# A minibinder for a Campylobacter jejuni hemagglutinin domain protein

The target is a filamentous hemagglutinin N-terminal domain-containing protein from Campylobacter jejuni.

Target sequence: MKKMSKHIVLSFVVSSLLFSQAYALPSGGKFTHDSTGSISSSNGTMNITGNKGAGTGGNNFVIQWGGGFNIGQNESVNFNGKNQNYLNIAYQKDASKIDGALNGGNNNIFLVNPMGVLIGKTGTITAGNL

Starting binder, 90 residues: MYYYVDIKSKDDDSKAIMLVALPNGKDLKEIYKNSKDIYLDALIDFLKRELEKKKKDKLSLTIRIIKGDKEKVYDVIIDAKTKEVFFEEN

Modelled complex:
């Protein structure tokens, strides 16, 4: 029976923790399931807009984040539009960390991560503010 | 406001945590009822990416909806081919 060395496992965990800051804003986002839209970022702020009239069900947008979904302390992610459903699927080895602002506006925001979602002390989740 | 939705497969180690952020006054049940295809498509696509080597046609899940210190648990069966969703309340 094969045993895994404690030193190998510990070293891997430590290395992962040291690089947790590599991608602060969400990265590698791609609209899928016949949904389309735009993703742009500047100066720590990301704007996500679904293209009405495309995708499944008209108001439903699926975004797959191959680089992960995290928001750093001084960063913001804005979901634009009204009465849109944004489903975000994050592919990363650890929980999505929300240390900045996730602004859903008048939209329904879903974020799926099998490793979980952690809302940090500085993180905010805002929806329905208008 | 937001909730956590804990999704666990009954058939393997697949799982997901979903954060749901809704405008004030909206209910997750109402949104799911009107958007069931987005849940199904997103869940299938997510699991498909993790399970392409396993090739499953049907997903048996436990879904826990956590709001504050209260929770509701559902057993859910999703047919990946027909996209039918069946709920059983626990």
């Amino acid at each position: 029976m094969k045993k895994m060395s404690k030193h190998i496992v510990l070293s891997f965990v430590v290395s992962s923790l040291l690089f947790s800051q590599a991608y602060a804003l969400p990265s590698g986002g791609k609209f899928t399931h016949d949904s389309t839209g735009s993703i742009s970022s500047s100066n720590g702020t990301m704007n996500i807009t679904g293209n009405k009239g495309a995708g499944t069900g008209g108001n439903n947008f699926v975004i797959q984040w191959g680089g992960g979904f995290n928001i750093g302390q001084n960063e913001s992610v804005n979901f634009n539009g009204k009465n849109q459903n944004y489903l975000n699927i994050a592919y990363q080895k650890d929980a999505s960390k929300i240390d900045g602002a996730l602004n859903g506006g008048n939209n329904n925001i879903f974020l799926v991560n099998p490793m979980g979602v952690l809302i940090g002390k500085t993180g905010t989740i805002t929806a329905g503010n208008l | 406001m937001y909730y956590y939705v804990d999704i666990k497969s009954k058939d393997d180690d697949s799982k997901a945590i979903m954060l749901v952020a809704l405008p004030n006054g909206k209910d997750l049940k109402e949104i799911y009822k009107n958007s069931k295809d987005i849940y199904l498509d997103a869940l299938i696509d997510f699991l498909k990416r993790e399970l392409e080597k396993k090739k499953k046609d049907k997903l048996s899940l436990t879904i826990r909806i956590i709001k504050g210190d209260k929770e509701k648990v559902y057993d859910v069966i999703i047919d990946a081919k027909t996209k039918e969703v069946f709920f059983e309340e626990n």

The binder's second strand pairs with a target strand, making backbone hydrogen bonds from Ile17, Leu19 and Ala21 to target Asn113, Leu111 and Ile109. The binder's first strand lies against target Val117, Ile119 and Ile125, and its first helix against His33, Ile89 and Tyr91.

All structures and outcomes here are computer predictions, not measurements. Substituted residues always belong to the binder, and the partners they touch to the target.

## The pairing strand and its neighbors

Trial 1 combines M18D and R49L. Met18 rests on target Phe110 and Val112, and Arg49 on Tyr91. The variant is predicted to bind far worse, with no reliable pose. Burying a charge against two hydrophobic residues is a plausible cause, though the substitutions are not separated.

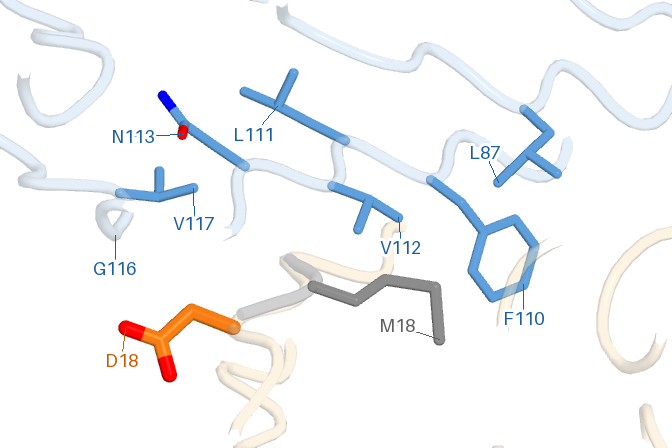
M18D near target Phe110 and Val112, with the old side chain gray, the new one orange and target residues blue. Throughout, dashed lines are the polar contacts of just the one model drawn; some don't hold up in repeat predictions, and the text doesn't count them.

Trial 2 makes K15R and P23N. Lys15 grazes target Pro114, while Pro23 sits against Asn106, Asn107 and Gly128. The pair is predicted to be neutral, so the starting binder remains the working design. Asn23 keeps those neighbors and adds hydrogen bonds to Asn83, Asn106 and Asn108, perhaps merely replacing bonds to water.

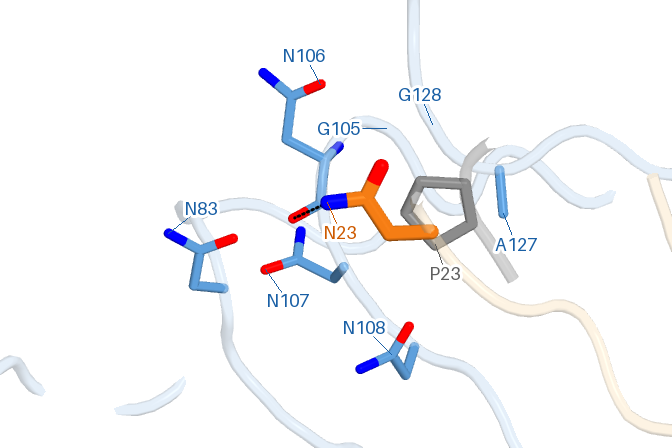
P23N with target Asn83, Asn106, Asn107 and Asn108.

Trial 3 pairs K26S with I38F. Lys26 brushes target Asn83 and Asn108, and Ile38 lies on Asn60 and Val62. The calculation has no preference, and neither is kept. Phe38 also reaches Thr56 and Phe61, so there seems to be room for a ring but little reward.

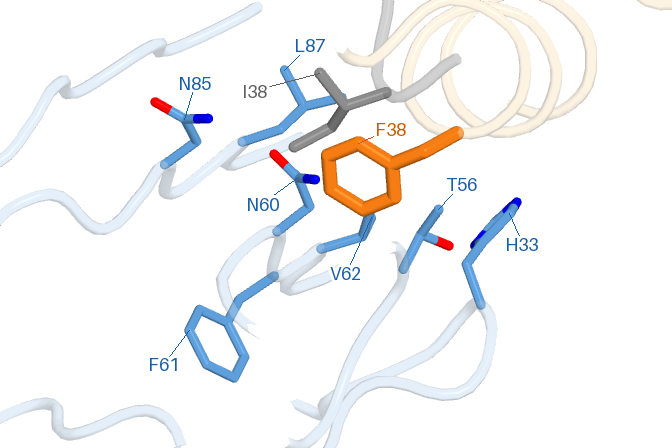
I38F with target Thr56, Asn60, Phe61 and Val62.

Trial 4 introduces L19K and P23A. Leu19 pairs with target Leu111 and touches Val117, while Pro23 meets the Asn106 loop. By the model, binding becomes much less likely. No dependable pose emerges, possibly because lysine puts a charge on a hydrophobic surface.

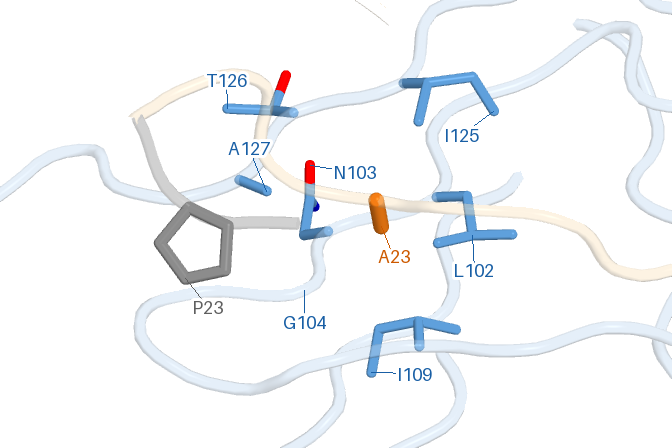
P23A laid onto the earlier pose, near target Leu102, Ile109 and Ile125.

Trial 5 tests A21F and N24L. Ala21 pairs with target Ile109 through its backbone, and Asn24 skims Ala127 and Gly128. The calculation disfavors the variant and cannot place it confidently. A rigid ring may be too bulky at 21, although Leu24 could also be responsible.

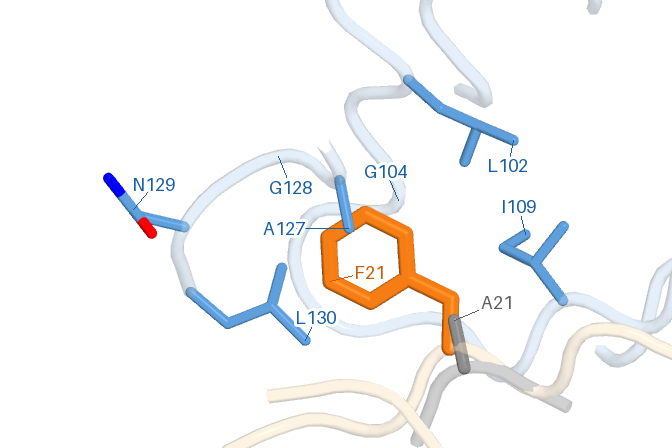
A21F with target Leu102, Ile109 and Ala127.

In trial 6, L22W and I38N replace a leucine on target Asn108 and an isoleucine on Asn60 and Val62. Predicted binding is worse, and the pose is uncertain. Either the bulk of tryptophan or the loss of a hydrophobic side chain at 38 could account for it.

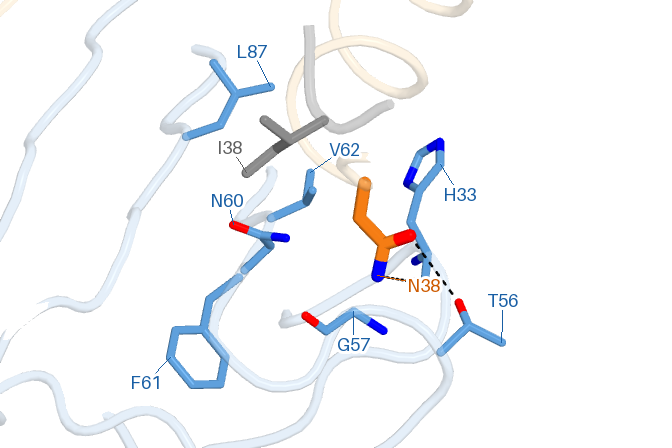
I38N with target Asn60 and Val62.

## Around target Asn108 and Phe110

Trial 7 makes I31H alone, at a loop residue touching target Asn108 and Phe110. The score is essentially level, and Ile31 stays. Histidine keeps both contacts, reaches Asn85 and hydrogen bonds to Asn108, suggesting that this partly polar spot accepts either chemistry.

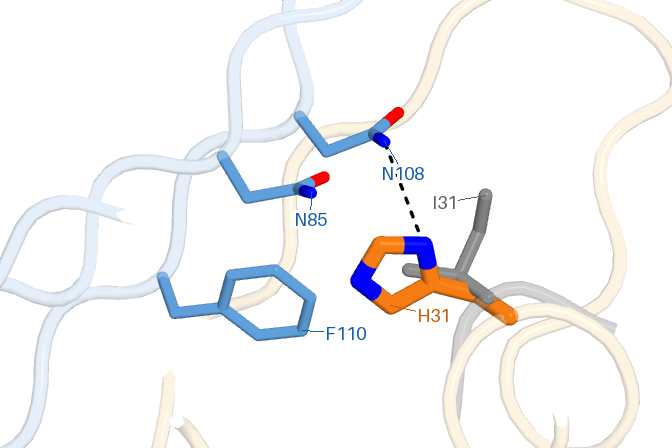
I31H with target Asn85, Asn108 and Phe110.

Trial 8 joins P23K and N24L, where Pro23 meets target Asn106, Asn107 and Gly128, and Asn24 lightly touches Ala127 and Gly128. The result is far inferior by the score. With no trustworthy pose the cause is unclear, but changing both residues may distort the loop.

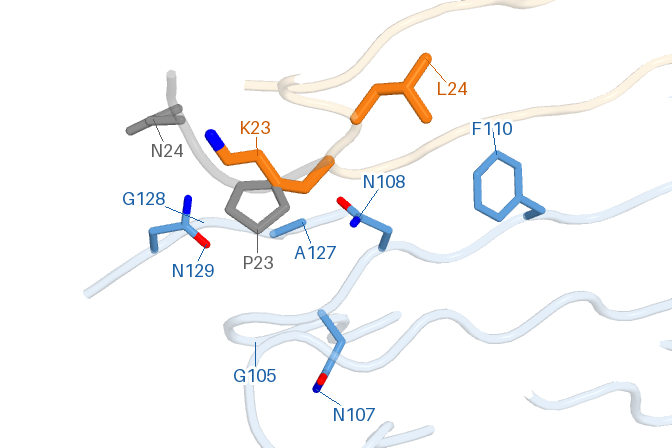
P23K and N24L near target Asn107, Ala127 and Gly128.

## The hydrophobic face and the helix

Trial 9 makes Y2F and L19M. Tyr2 covers target Ile119 and Ile125, and the Leu19 side chain touches Val117. Predicted binding holds steady, and the working design is unchanged. Phe2 keeps its contacts, while Met19 extends to Leu111 and Ile125. Both probably preserve the hydrophobic cover, with the tyrosine hydroxyl adding little.

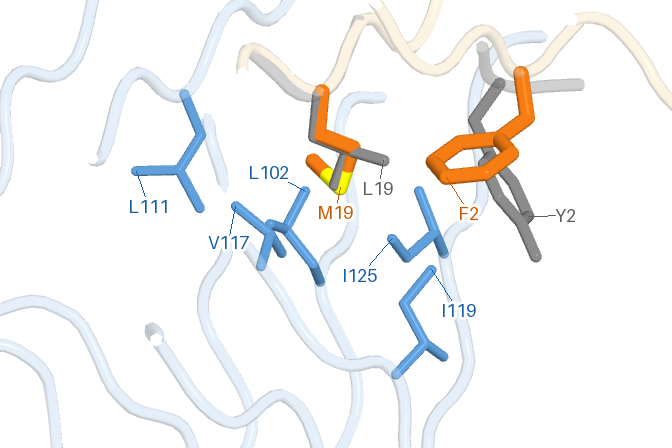
L19M and Y2F with target Leu111, Val117, Ile119 and Ile125.

Trial 10 applies D45H and R49K to helix residues touching target His33 and Tyr91, respectively. The variant is about as likely to bind, by the model, and is set aside. Neither new residue holds a steady contact, so the old ones probably contribute little.

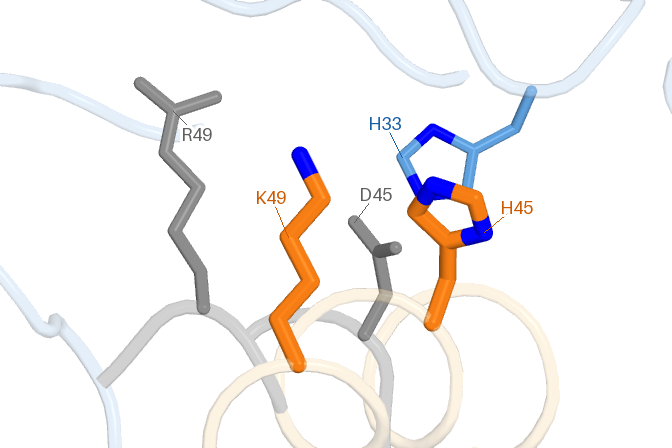
D45H and R49K near target His33, with the old binder laid onto the new pose.

Trial 11 combines A21M, at the residue paired with target Ile109, and P23L, beside Asn106 and Asn107. The combination is predicted to be strongly deleterious, leaving no credible pose. Methionine may be too long, or the loop may miss proline's rigidity.

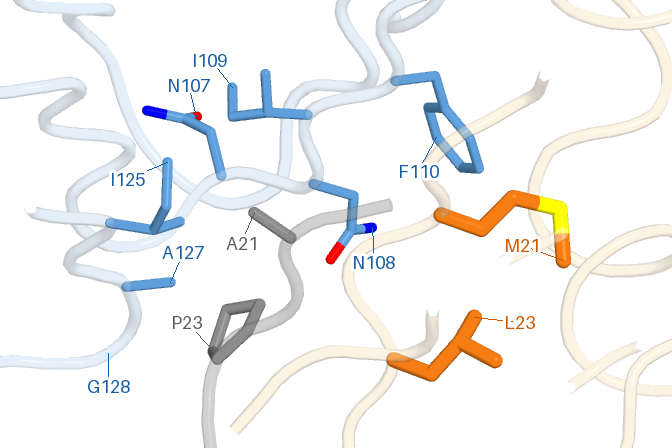
P23L and A21M laid onto the earlier pose, near target Asn107, Asn108 and Ile109.

Trial 12, R49F, replaces the arginine lying on target Tyr91. It is predicted to be neutral and is not adopted. The ring finds no lasting partner, again suggesting that the Tyr91 contact is dispensable.

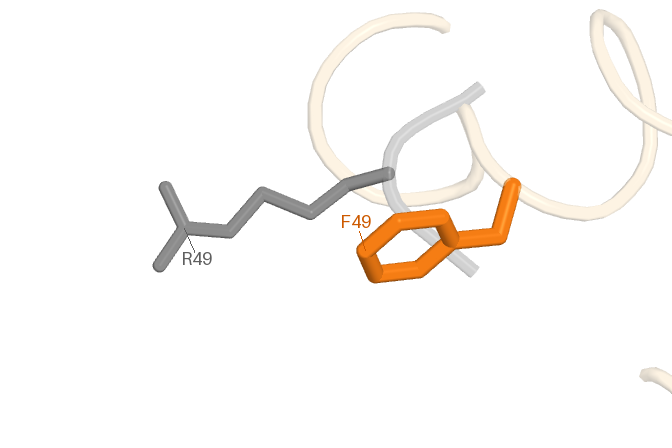
R49F with the old binder laid onto the new pose and no target residue close enough to draw.

## Opposite target Ile109 and Gly128

Trial 13, A21G, removes the methyl group from the residue paired with target Ile109. The calculation strongly disfavors it and gives no confident placement. Glycine can make the same backbone bonds, but its flexibility and missing side chain probably destabilize the strand.

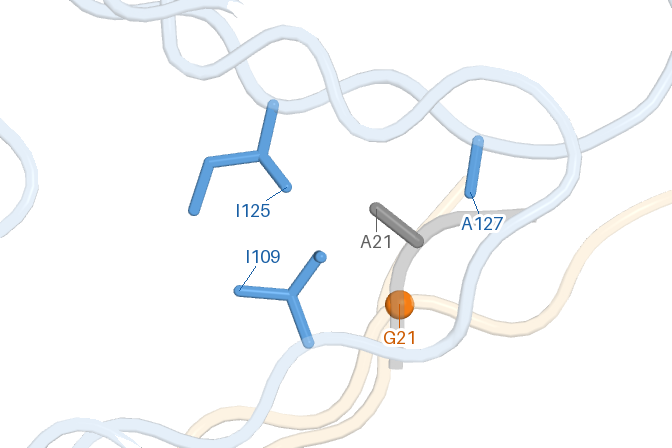
A21G with target Ile109, Ile125 and Ala127.

Trial 14 makes A21I and I38L. Ala21 offers target Ile109 its backbone, and Ile38 touches Asn60 and Val62. This variant is predicted to bind far better and becomes the working design, with both substitutions.

Ile21 keeps the pairing and nestles among Leu102, Ile109 and Ile125, while Leu38 makes a backbone hydrogen bond to Asn60. Binder Asn24 now hydrogen bonds to Gly128 and Asn129, and Pro23 reaches Leu130. Isoleucine's branched side chain suits strands and plausibly fills a hydrophobic hollow, though its share of the gain is not isolated.

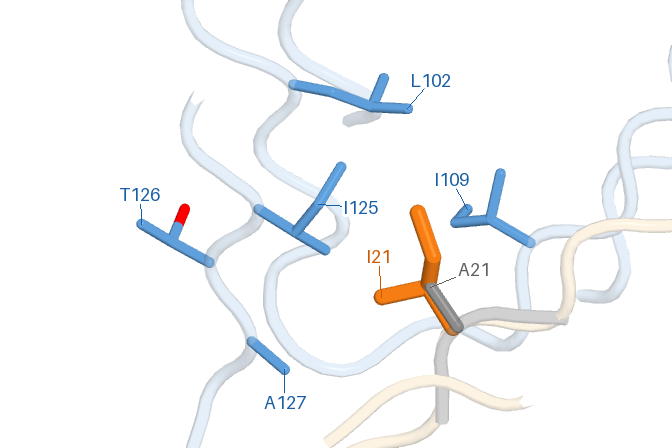
A21I with target Leu102, Ile109 and Ile125.

Trial 15 tests N24E, at the asparagine now bonded to target Gly128 and Asn129. By the model, the variant is less likely to bind. Glu24 retains the backbone bond to Gly128 but loses the hydrogen bond to Asn129, perhaps because its side chain is longer and cannot donate one.

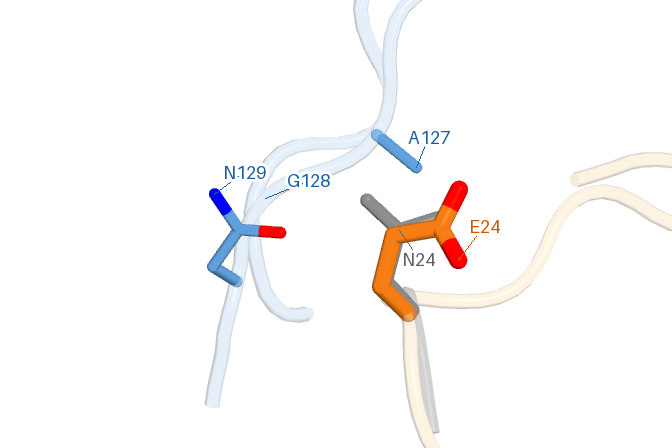
N24E with target Ala127, Gly128 and Asn129.

## Along the paired strands

Trial 16 makes A16T and L19I. Ala16 just reaches target Val112, Asn113 and Pro114, while Leu19 pairs with Leu111 and touches Val117. The pair is strongly disfavored by the calculation. The pose shifts: Thr16 bonds to the Val117 backbone, and binder Tyr2 and Tyr4 lose their packing on Ile119 and Val117. Ile19 keeps its partners, so the damage may lie in the displaced first strand.

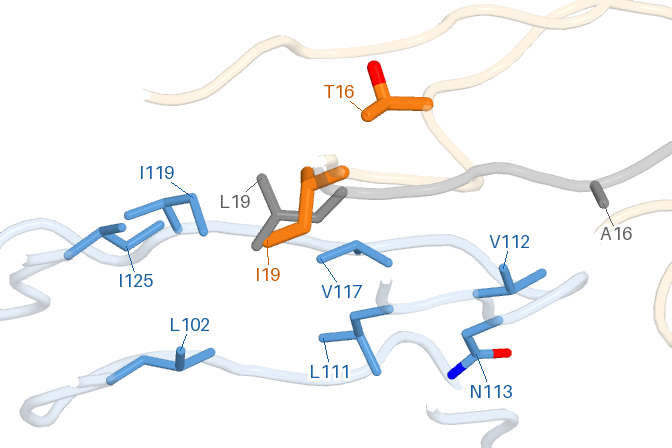
L19I and A16T with target Leu111, Asn113 and Val117.

Trial 17 combines V20F and P23L. Val20 rests on target Phe110, and Pro23 on Asn106, Asn107 and Leu130. Predicted binding falls sharply. The strand slips by one residue, so that Phe20 pairs with Leu111, Met18 pairs with Asn113 and Ile21 turns toward Phe110. The ring may prefer the Val117, Ile119 and Ile125 face, at the cost of pulling Ile21 from its hollow.

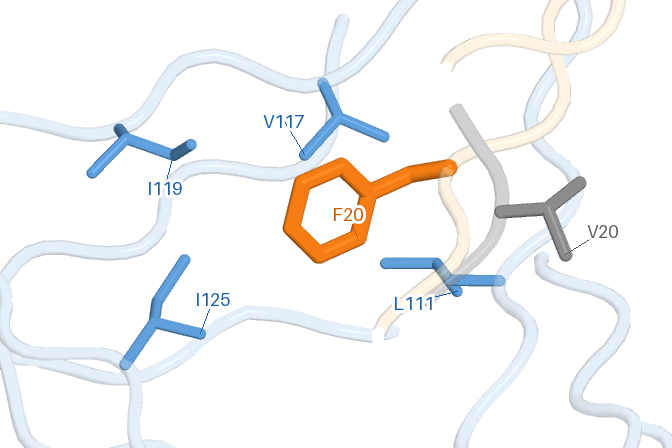
V20F with target Leu111, Val117, Ile119 and Ile125, with the old binder laid onto the new pose.

## The edges of the interface

Trial 18 makes S35N, at a loop serine with no steady target contact in the working design. The substitution is predicted to be beneficial and is carried forward. Asn35 has no steady partner either. Binder Arg49 gains a hydrogen bond to target Thr56, but the contacts do not explain how the substitution helps.

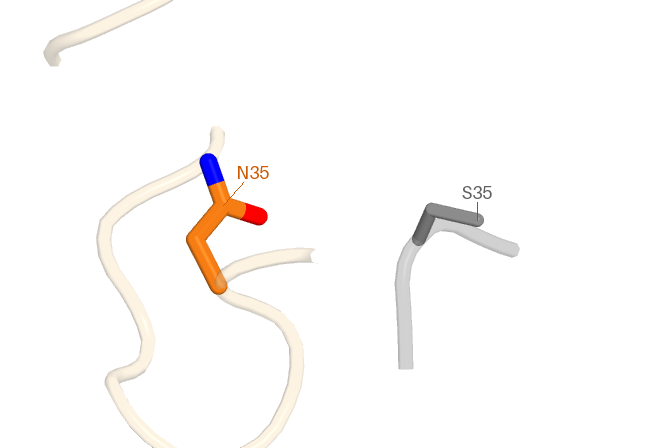
S35N with the old binder laid onto the new pose and no target residue close enough to draw.

Trial 19 pairs Y2H with N24E. Tyr2 lies on target Ile119 and Ile125, and Asn24 hydrogen bonds to Ala127, Gly128 and Asn129. The variant is much inferior by the score. His2 loses Ile119, and Glu24 keeps only the Gly128 bond. N24E alone cost less in trial 15, hinting that the smaller, more polar ring at 2 adds to the loss.

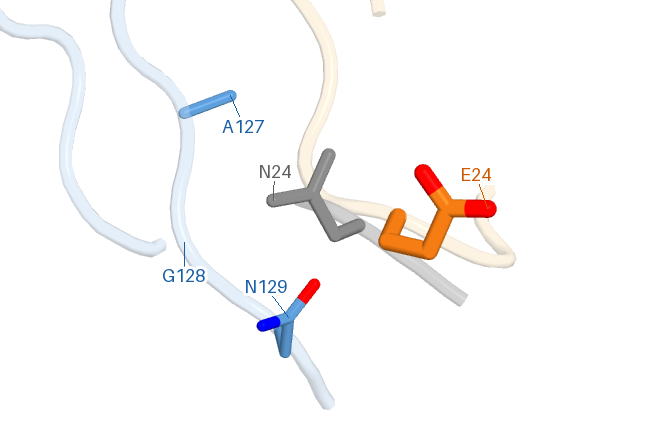
N24E with target Ala127, Gly128 and Asn129.

## What this target wants

The best design comes from trial 18 and carries A21I, S35N and I38L. It has a confidently modelled interface and is predicted to bind far better than the start.

Final binder: MYYYVDIKSKDDDSKAIMLVILPNGKDLKEIYKNNKDLYLDALIDFLKRELEKKKKDKLSLTIRIIKGDKEKVYDVIIDAKTKEVFFEEN

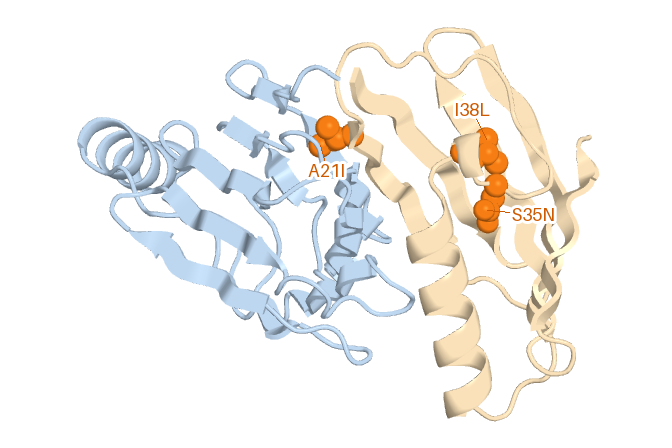
The final complex, with the target pale blue, the binder pale orange and the changed side chains as orange spheres.

The predictions favor a binder strand held in register against target Ile109, Leu111 and Asn113, with hydrophobic side chains on both faces. On one face, binder Ile21 sits among target Leu102, Ile109 and Ile125, while leucine or methionine at 19 and tyrosine or phenylalanine at 2 cover the patch around Val117 and Ile119. On the other, binder Met18 and Val20 rest on target Phe110.

Beyond the strand, they favor proline or asparagine at binder position 23, and asparagine at 24 to hydrogen bond with target Ala127 to Asn129. Asn35 helps for unclear reasons. Positions 31, 45 and 49 appear tolerant in the starting design, and 38 accepts several large hydrophobic residues.

The clearest things to avoid are glycine at 21 and glutamate at 24, each disfavored on its own. Paired substitutions also caution against charges at 18 or 19, a ring at 20, phenylalanine or methionine at 21, leucine at 23 or 24, and anything that shifts the strand pairing.